Designing a minibinder against a Streptomyces Ig domain-containing protein

The target is a bacterial Ig domain-containing protein from Streptomyces.

Target sequence, possibly one domain of the protein: MAAGAVSVALLSAGSAGAFAASPTLSPKPTMTHSATSKPASITVKAHPTTVKAGEKVRFTGHTMGIRTGASVVLQQEKNGAWHNLHVRAAVKKANAFSLTDRPTAKGTQHFRVSHGSTHSPTVNVTVQ

Starting binder sequence: SSSSSSSTREAFAFYFDLFVDLLKERGITDFDPNDPEFIRAFKDFLRVFEDDLPPEFGAFLAS

Computed backbone of the complex, before any changes:
């Protein structure tokens, strides 16, 4: 069962010929300096979004332009500055990742996921 | 039952939205959530999370 969505993208040009030919090992057409590579991005959501202090929150999401196996890190905003929480995960197949943390500071806490200079939008978790 | 399906429904919606986001990033926007092929692809997406996937999905993945 090939993911039918992939097949649809394959057929949209009336043939996979264009993409099937892409692996013709043209790793370097003259325009390999391709400025058109998709910029890296990270999307994340928290579940649950309300917890008691010390309870687990799962941050799950997906990436673009970040390879499988690359490390993403959870960050938390404190006093207008972002801090690494030393919570990491490897990007899985399908560009997916999942991180967990146990926040203790009460109130609305701001989190994001980072890889190098690429950051997700802020995700809020209410800690009670 | 309907009470436990509320919590399961929230978890399902959470992962479904992530999957739809991924499809949109790939340029796929004309999918049918009732299509068996779509459902299989969604299950494959969920399986990527393995031990991070809430256990509520076990029955869904088995179906």

All structures and binding outcomes here are computed by a model that predicts structure, and none is measured in an experiment.

1. The first variant makes the binder mutations Phe14Tyr/Val48Trp, in helix 1 and helix 2 respectively. The starting design, our incumbent or best design so far, has no reliable placement on the target, so neither old residue has known contacts. Predicted affinity falls. The variant cannot be placed either, leaving no contacts to explain the cost of adding a hydroxyl and a bulky indole together.

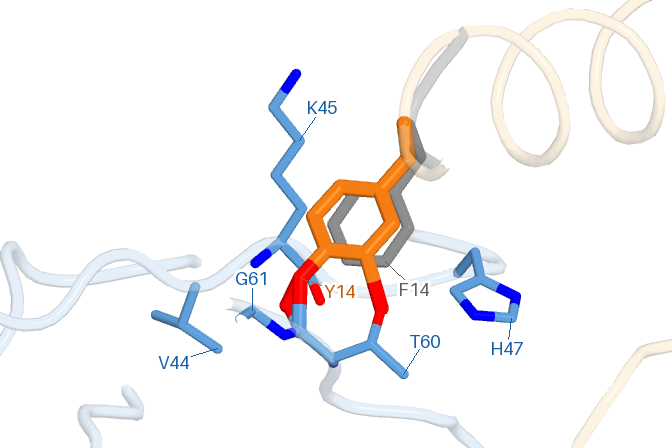
Phe14Tyr with the old binder laid onto the new pose, showing the old side chain in gray, the new one in orange, and target Val44, Lys45, His47, Thr60 and Gly61 in blue. Here and below, any dashes link polar atoms that lie close in one sampled model; the discussion ignores those that don't recur across predictions.

2. Glu37Ile replaces an acid in helix 2, which has no assignable partner, with a branched hydrocarbon. Predicted affinity stays about level, and the starting design is kept. The binder's position remains uncertain, so little can be inferred about this residue's surroundings.

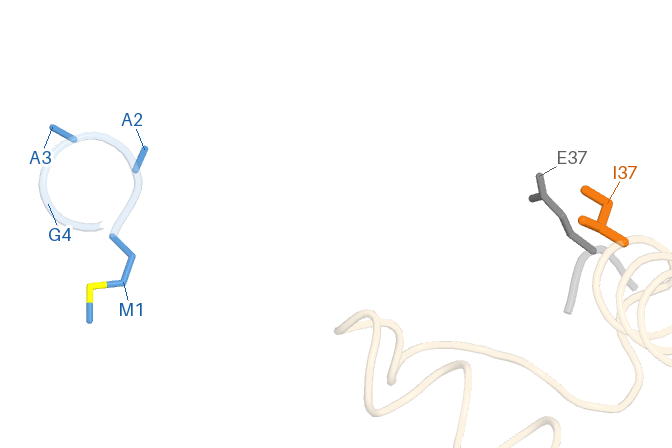
Binder mutation Glu37Ile, shown with target Met1, Ala2, Ala3 and Gly4.

3. Phe14Leu/Arg40Lys trades a ring for an aliphatic side chain in helix 1 and one positive residue for another in helix 2. What the old residues touch is unknown. The pair leaves predicted affinity essentially unchanged and is not adopted. With no settled interface before or after, there may be little for these mutations to disturb.

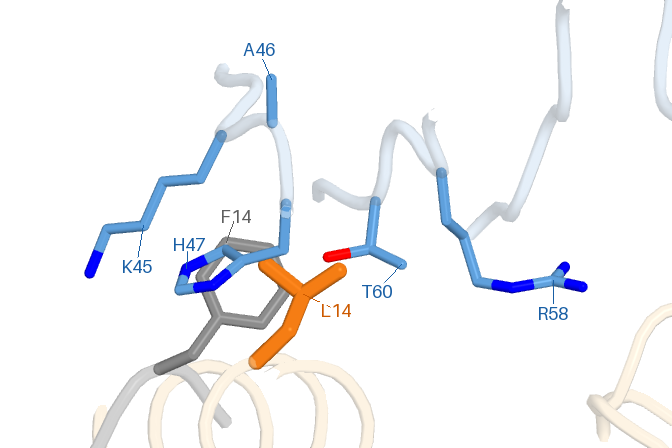
Binder mutation Phe14Leu, with target Lys45, Ala46, His47, Arg58 and Thr60.

4. Ala11Gln/Asp52Thr adds a polar amide to helix 1 and removes a negative charge from helix 2, again at positions without defined contacts. There is no real change in predicted affinity, and the incumbent stays. Neither neutral polar side chain appears to supply an anchor, since the binder still lacks a dependable orientation.

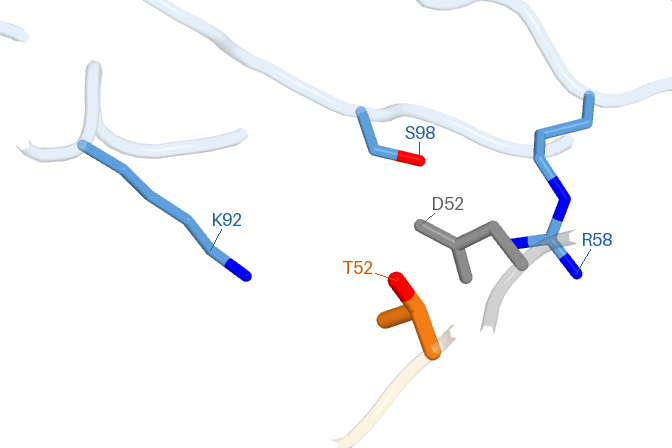
Binder mutation Asp52Thr, with target Arg58, Lys92 and Ser98.

5. Asp17Tyr/Phe49Asp turns an acid into an aromatic residue in helix 1 and does the reverse in helix 2. Neither original has an established partner. The combination is predicted to destabilize the complex and is dropped. No trustworthy arrangement emerges to explain why, though replacing a large hydrophobic group with a carboxylate could cost packing surface.

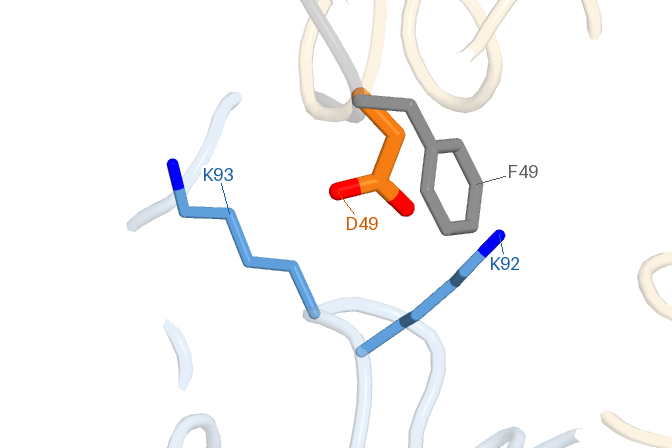
Phe49Asp with target Lys92 and Lys93, the old binder laid onto the new pose.

6. Ala11Leu/Val48Ile enlarges a hydrophobic side chain on each helix, at positions with no known contacts. Predicted affinity rises, and this variant becomes the incumbent. The binder now has a defined position on the target's strands: Leu11 rests against target His47 and Arg58, and Ile48 against target Lys92, Lys93 and Ala96. Lysine and arginine carry their charges on long hydrocarbon stems, which the larger aliphatic groups probably reach more easily. The gain belongs to the pair, as neither mutation is tested alone.

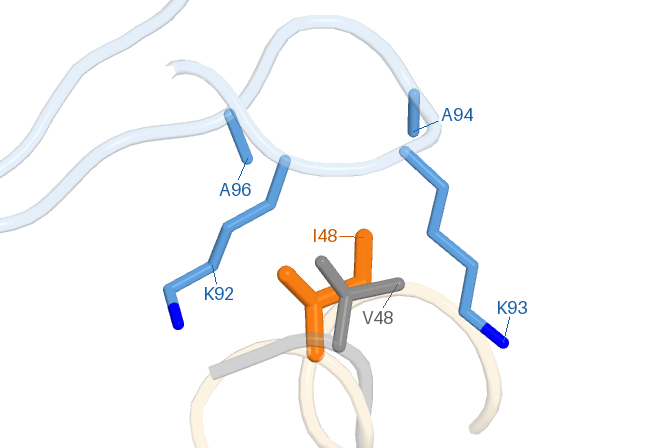
Binder mutation Val48Ile, with target Lys92, Lys93, Ala94 and Ala96.

7. Glu25Thr/Asp52Leu removes two acids from the new incumbent. Binder Glu25 hydrogen-bonds to target Thr43 and lies against His62, while binder Asp52 grazes target Arg58 and Ser98. Predicted affinity falls sharply, so both acids stay. The variant has no reliable placement. Losing the hydrogen bond, or negative charge facing a basic surface, may be responsible, but the two mutations cannot be separated.

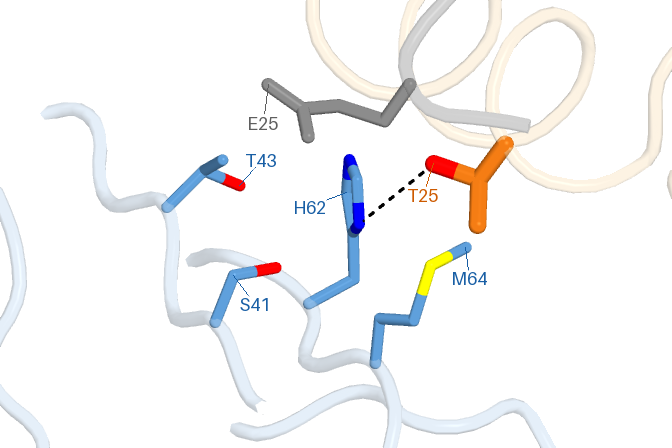
Binder mutation Glu25Thr, with target Ser41, Thr43, His62 and Met64.

8. Leu18Val shortens a helix 1 side chain that contacts target Lys45, Thr60, Gly61 and His62. This single mutation is predicted to stabilize the complex greatly, and it is carried forward. Val18 keeps the first three partners and gives up His62, while the binder shifts and its Asp17 comes against target Lys45. A likely reading is that leucine holds the helix too far from a fairly flat strand surface, whereas valine lets it settle. A smaller side chain can thus help its neighbors make contact.

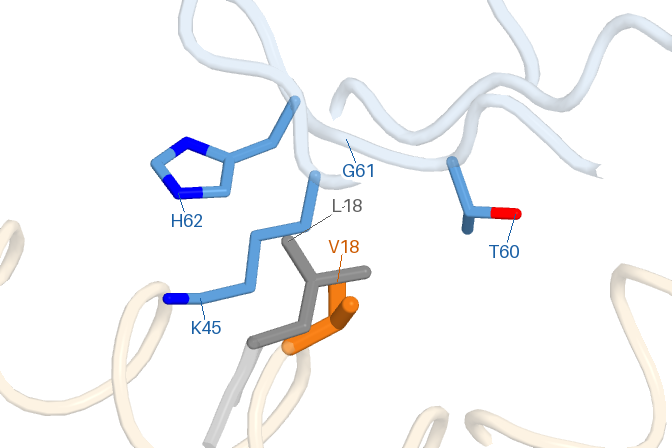
Binder mutation Leu18Val, with target Lys45, Thr60, Gly61 and His62.

9. Phe45Met puts a flexible chain in place of a helix 2 ring that only brushes target Ala96. Predicted affinity falls steeply, and Phe45 is retained. Met45 finds no consistent partner, and the binder moves. Helix 1 loses the packing of Tyr15 on target Thr60, that of Glu25 on target His62, and the hydrogen bond from Arg26 to the backbone of target Ala94. Such losses on the other helix suggest that Phe45 supports the shape of the binding face.

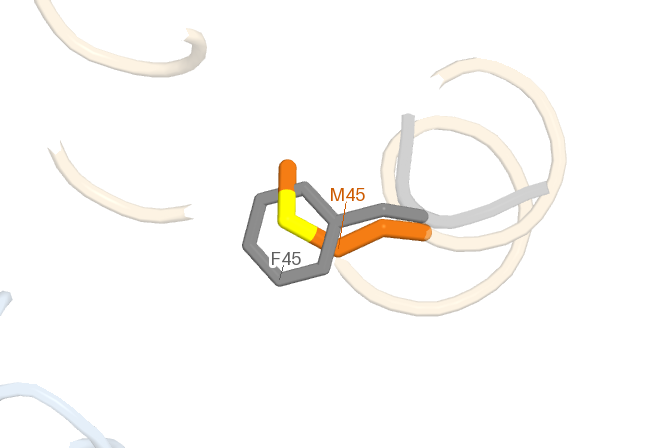
Phe45Met with the old binder laid onto the new pose and no target residue near enough to draw.

10. Glu10Gln/Phe14Leu alters two residues of helix 1. Glu10 makes only glancing contact with target His47, whereas Phe14 spreads over target Lys45, Ala46, His47 and Thr60. The pair is predicted to destabilize the complex severely and is discarded. The binder's position becomes undefined. The ring's broader contact makes its loss the likelier cause, although this variant alone cannot show that.

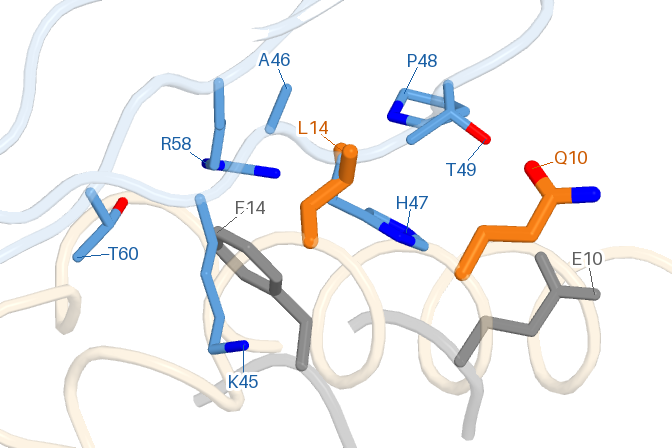
Glu10Gln/Phe14Leu laid onto the earlier design's pose, with target residues including Lys45, Ala46, His47 and Thr60.

11. Phe14Leu now comes alone, removing the ring from target Lys45, Ala46, His47 and Thr60 while binder Glu10 stays. Again predicted affinity falls a long way, and the incumbent stands. No dependable placement survives, so this mutation is sufficient for the damage. Leucine is hydrophobic but presumably cannot reproduce a broad, flat face. Its apparent harmlessness in variant 3 probably reflects a design with no defined interface to lose.

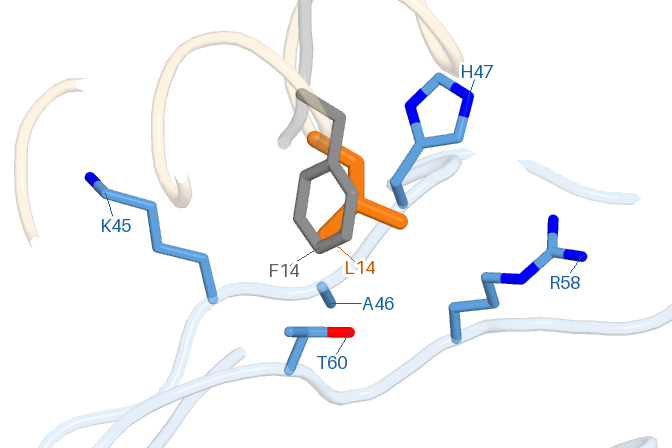
Phe14Leu laid onto the earlier design's pose, with target Lys45, Ala46, His47, Arg58 and Thr60.

12. Phe14Glu offers a carboxylate to the same patch, where the ring covers target Lys45, Ala46, His47 and Thr60. The result is a large fall in predicted affinity, and Phe14 remains. Although an acid could in principle pair with target Lys45, the variant finds no convincing orientation. Lost ring packing and the cost of stripping water from a charge likely outweigh any attraction.

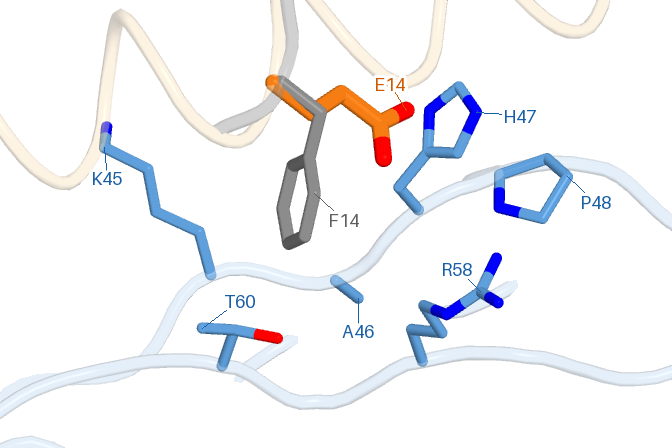
Phe14Glu laid onto the earlier design's pose, with target residues including Lys45, His47, Arg58 and Thr60.

13. Leu11Val/Tyr15Phe trims two side chains of helix 1. In the incumbent, Leu11 leans on target Arg58 and Tyr15 on target Thr60. Predicted affinity falls heavily, and neither mutation is kept. The binder can no longer be located with confidence. Valine may be too short to reach the arginine, or the tyrosine hydroxyl may matter in a way its contacts do not reveal. Trimming, useful at position 18, is evidently no general rule.

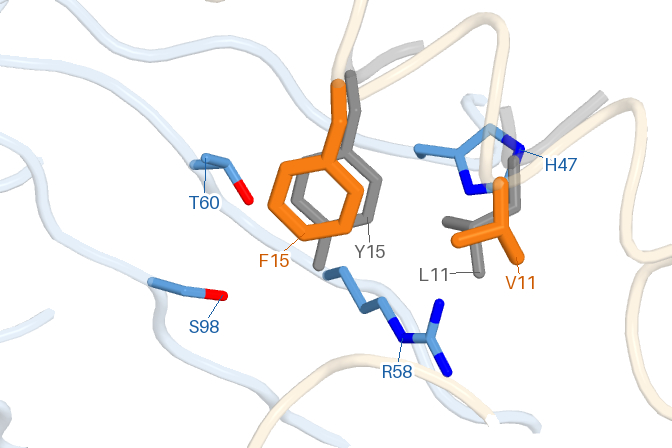
Binder mutations Leu11Val/Tyr15Phe, with target His47, Arg58, Thr60 and Ser98.

14. Ser3Asn/Glu25Ser changes a loop residue with no lasting target contact and a helix 1 residue that now lies against target His62 and Met64. Together they are predicted to stabilize the complex, giving a new incumbent. Asn3 has no regular partner either, and Ser25 only skims His62 and Met64, but the binder shifts and its Leu22 gains a backbone hydrogen bond with target His62. The shorter residue at 25 plausibly makes room for this, though a contribution from Asn3 cannot be excluded.

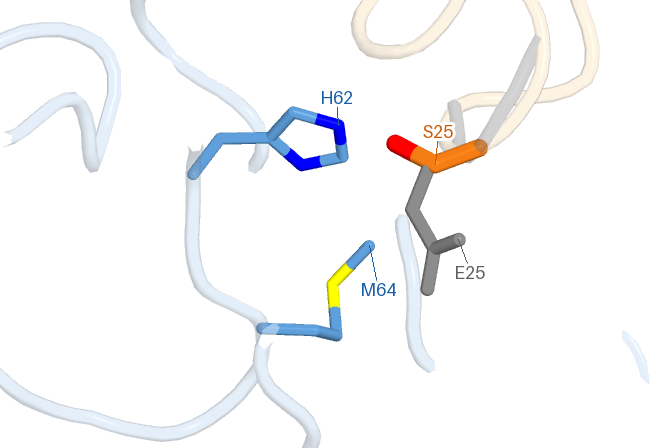
Glu25Ser with target His62 and Met64, the old binder laid onto the new pose.

15. Glu10Lys/Glu37Arg reverses a charge on each helix. Binder Glu10 lightly touches target His47, and Glu37 has no persistent contact. Predicted affinity falls markedly, so the incumbent is unchanged. The variant has no clear placement, which such slight original contacts do not explain. Longer-range repulsion is one possibility, since the binder becomes more positive while facing target Lys45, Arg58, Lys92 and Lys93.

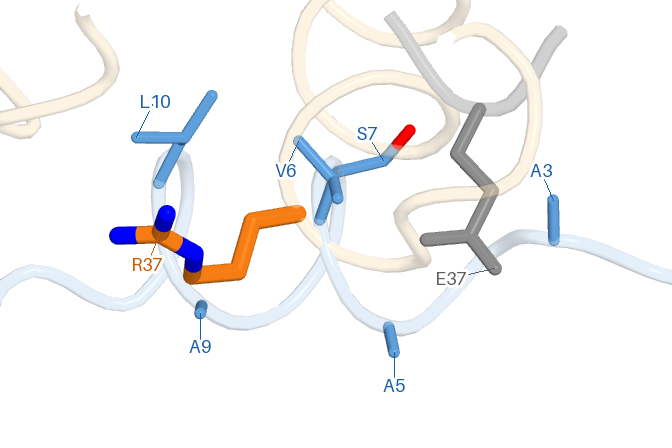
Glu37Arg laid onto the earlier design's pose, with target residues including Ala3, Val6, Ser7 and Leu10.

16. Phe14Asp places a short acid where the ring meets target Lys45, Ala46, His47 and Thr60. It is predicted to destabilize the complex strongly and is set aside. As with leucine and glutamate, the binder loses its defined position. The shared feature is removal of the phenyl ring, which points to lost shape and packing more than to charge alone.

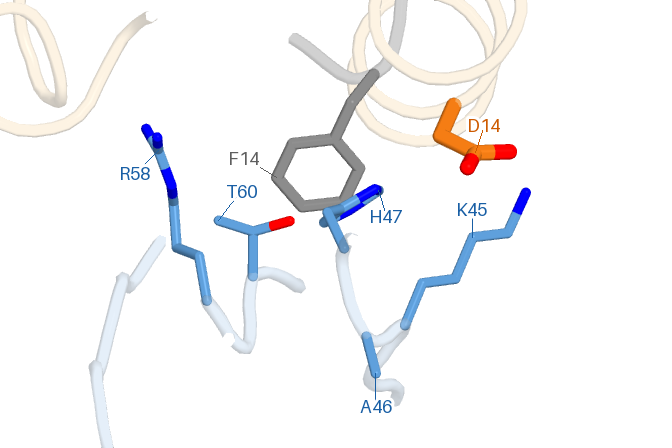
Binder mutation Phe14Asp, with target Lys45, Ala46, His47, Arg58 and Thr60.

17. Ser25Tyr/Arg26Asn changes neighbors in helix 1. Ser25 just reaches target His62 and Met64, while Arg26 hydrogen-bonds to target Asn95 and the backbone of Ala94. Predicted affinity falls, and the pair is not retained. Tyr25 does lie against target Thr43 and His62, but Asn26 makes no stable contact, and a shift takes binder Val18 off target Gly61. Asparagine is probably too short to replace arginine's hydrogen bonds, and the new ring may also displace the helix.

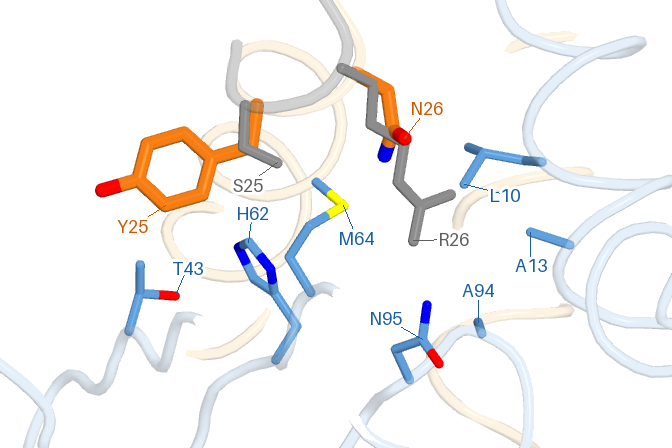
Binder mutations Ser25Tyr/Arg26Asn, with target residues including Thr43, His62, Met64, Ala94 and Asn95.

18. Glu37Val removes a helix 2 acid that has no regular partner on the target. Predicted affinity holds about steady, and the incumbent keeps its place. The binder shifts, but Val37 also stays out of sustained contact. As with isoleucine in variant 2, a neutral branched residue seems tolerated here, probably because the position lies outside the interface.

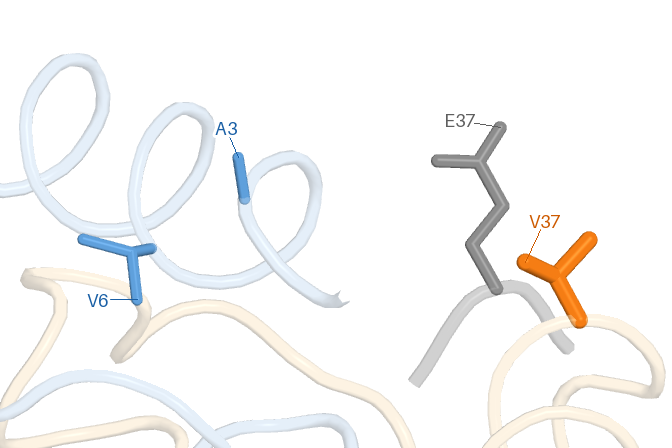
Binder mutation Glu37Val, with target Ala3 and Val6.

19. Phe14Ile/Arg26Glu replaces both the ring lying on target Lys45, Ala46, His47 and Thr60 and the arginine bonded to target Ala94 and Asn95. A steep fall in predicted affinity follows, and the variant is rejected. Its position on the target is unresolved. Isoleucine lacks a flat face, and a carboxylate cannot donate hydrogen bonds as arginine does, so either mutation or both could account for the loss.

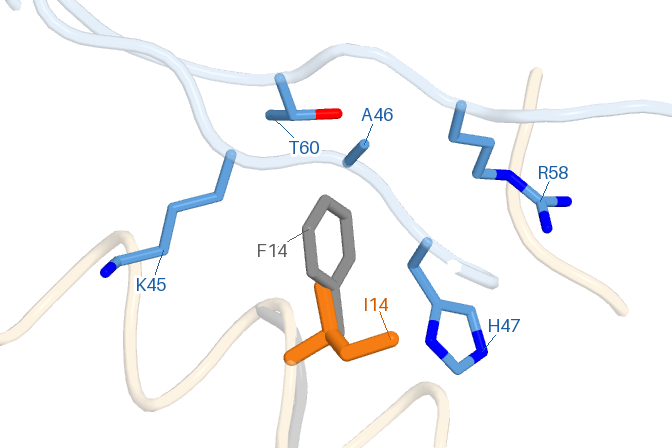
Phe14Ile laid onto the earlier design's pose, with target Lys45, Ala46, His47, Arg58 and Thr60.

The best design overall is variant 14, which carries Ser3Asn/Ala11Leu/Leu18Val/Glu25Ser/Val48Ile. Its predicted affinity is far above that of the start, and its interface is modelled with confidence.

Final binder sequence: SSNSSSSTRELFAFYFDVFVDLLKSRGITDFDPNDPEFIRAFKDFLRIFEDDLPPEFGAFLAS

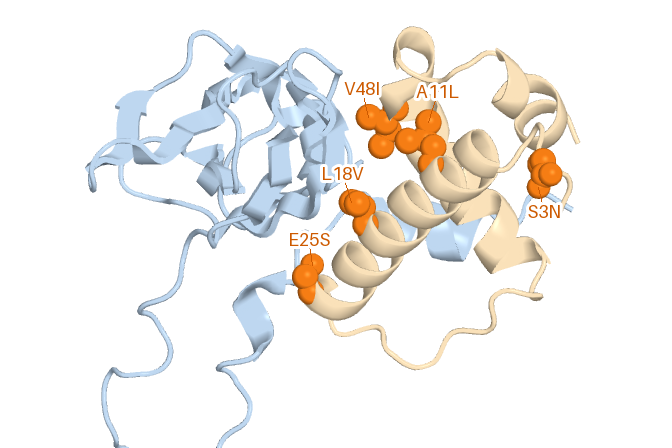
The whole final complex, with the target in pale blue, the binder in pale orange, and side chains that differ from the start as orange spheres.

The predictions favor a binder that lays closely fitted hydrophobic side chains across the target's strands. On helix 1, they prefer phenylalanine at 14, covering target Lys45, Ala46, His47 and Thr60, and compact valine over leucine at 18, against target Lys45, Thr60 and Gly61. Binder Leu11 meets target His47 and Arg58, Tyr15 meets target Thr60, and Ile48 on helix 2 meets target Lys92 and Lys93, though the evidence for these comes from paired mutations. Binder Phe49 adds a ring over target Thr60, Ala96, Phe97 and Ser98, while Phe45 appears to brace the binding face.

Polar contacts complete the modelled interface. Binder Asp17 rests on target Lys45, and Asp21, which no variant tests, forms a salt bridge with that lysine. Backbone hydrogen bonds link binder Leu22 to target His62 and binder Asp52 to target Arg58. Position 26 seems to need a long donor such as arginine to reach target Ala94 and Asn95. Serine is the favored residue at 25, although every change there comes with a second mutation.

The predictions argue against aliphatic or acidic residues at 14 and methionine at 45. With less certainty about the individual mutations, they also argue against trimming 11 and 15 together, pairing threonine at 25 with leucine at 52, replacing Arg26, and turning the binder's acids into bases opposite this lysine-rich surface.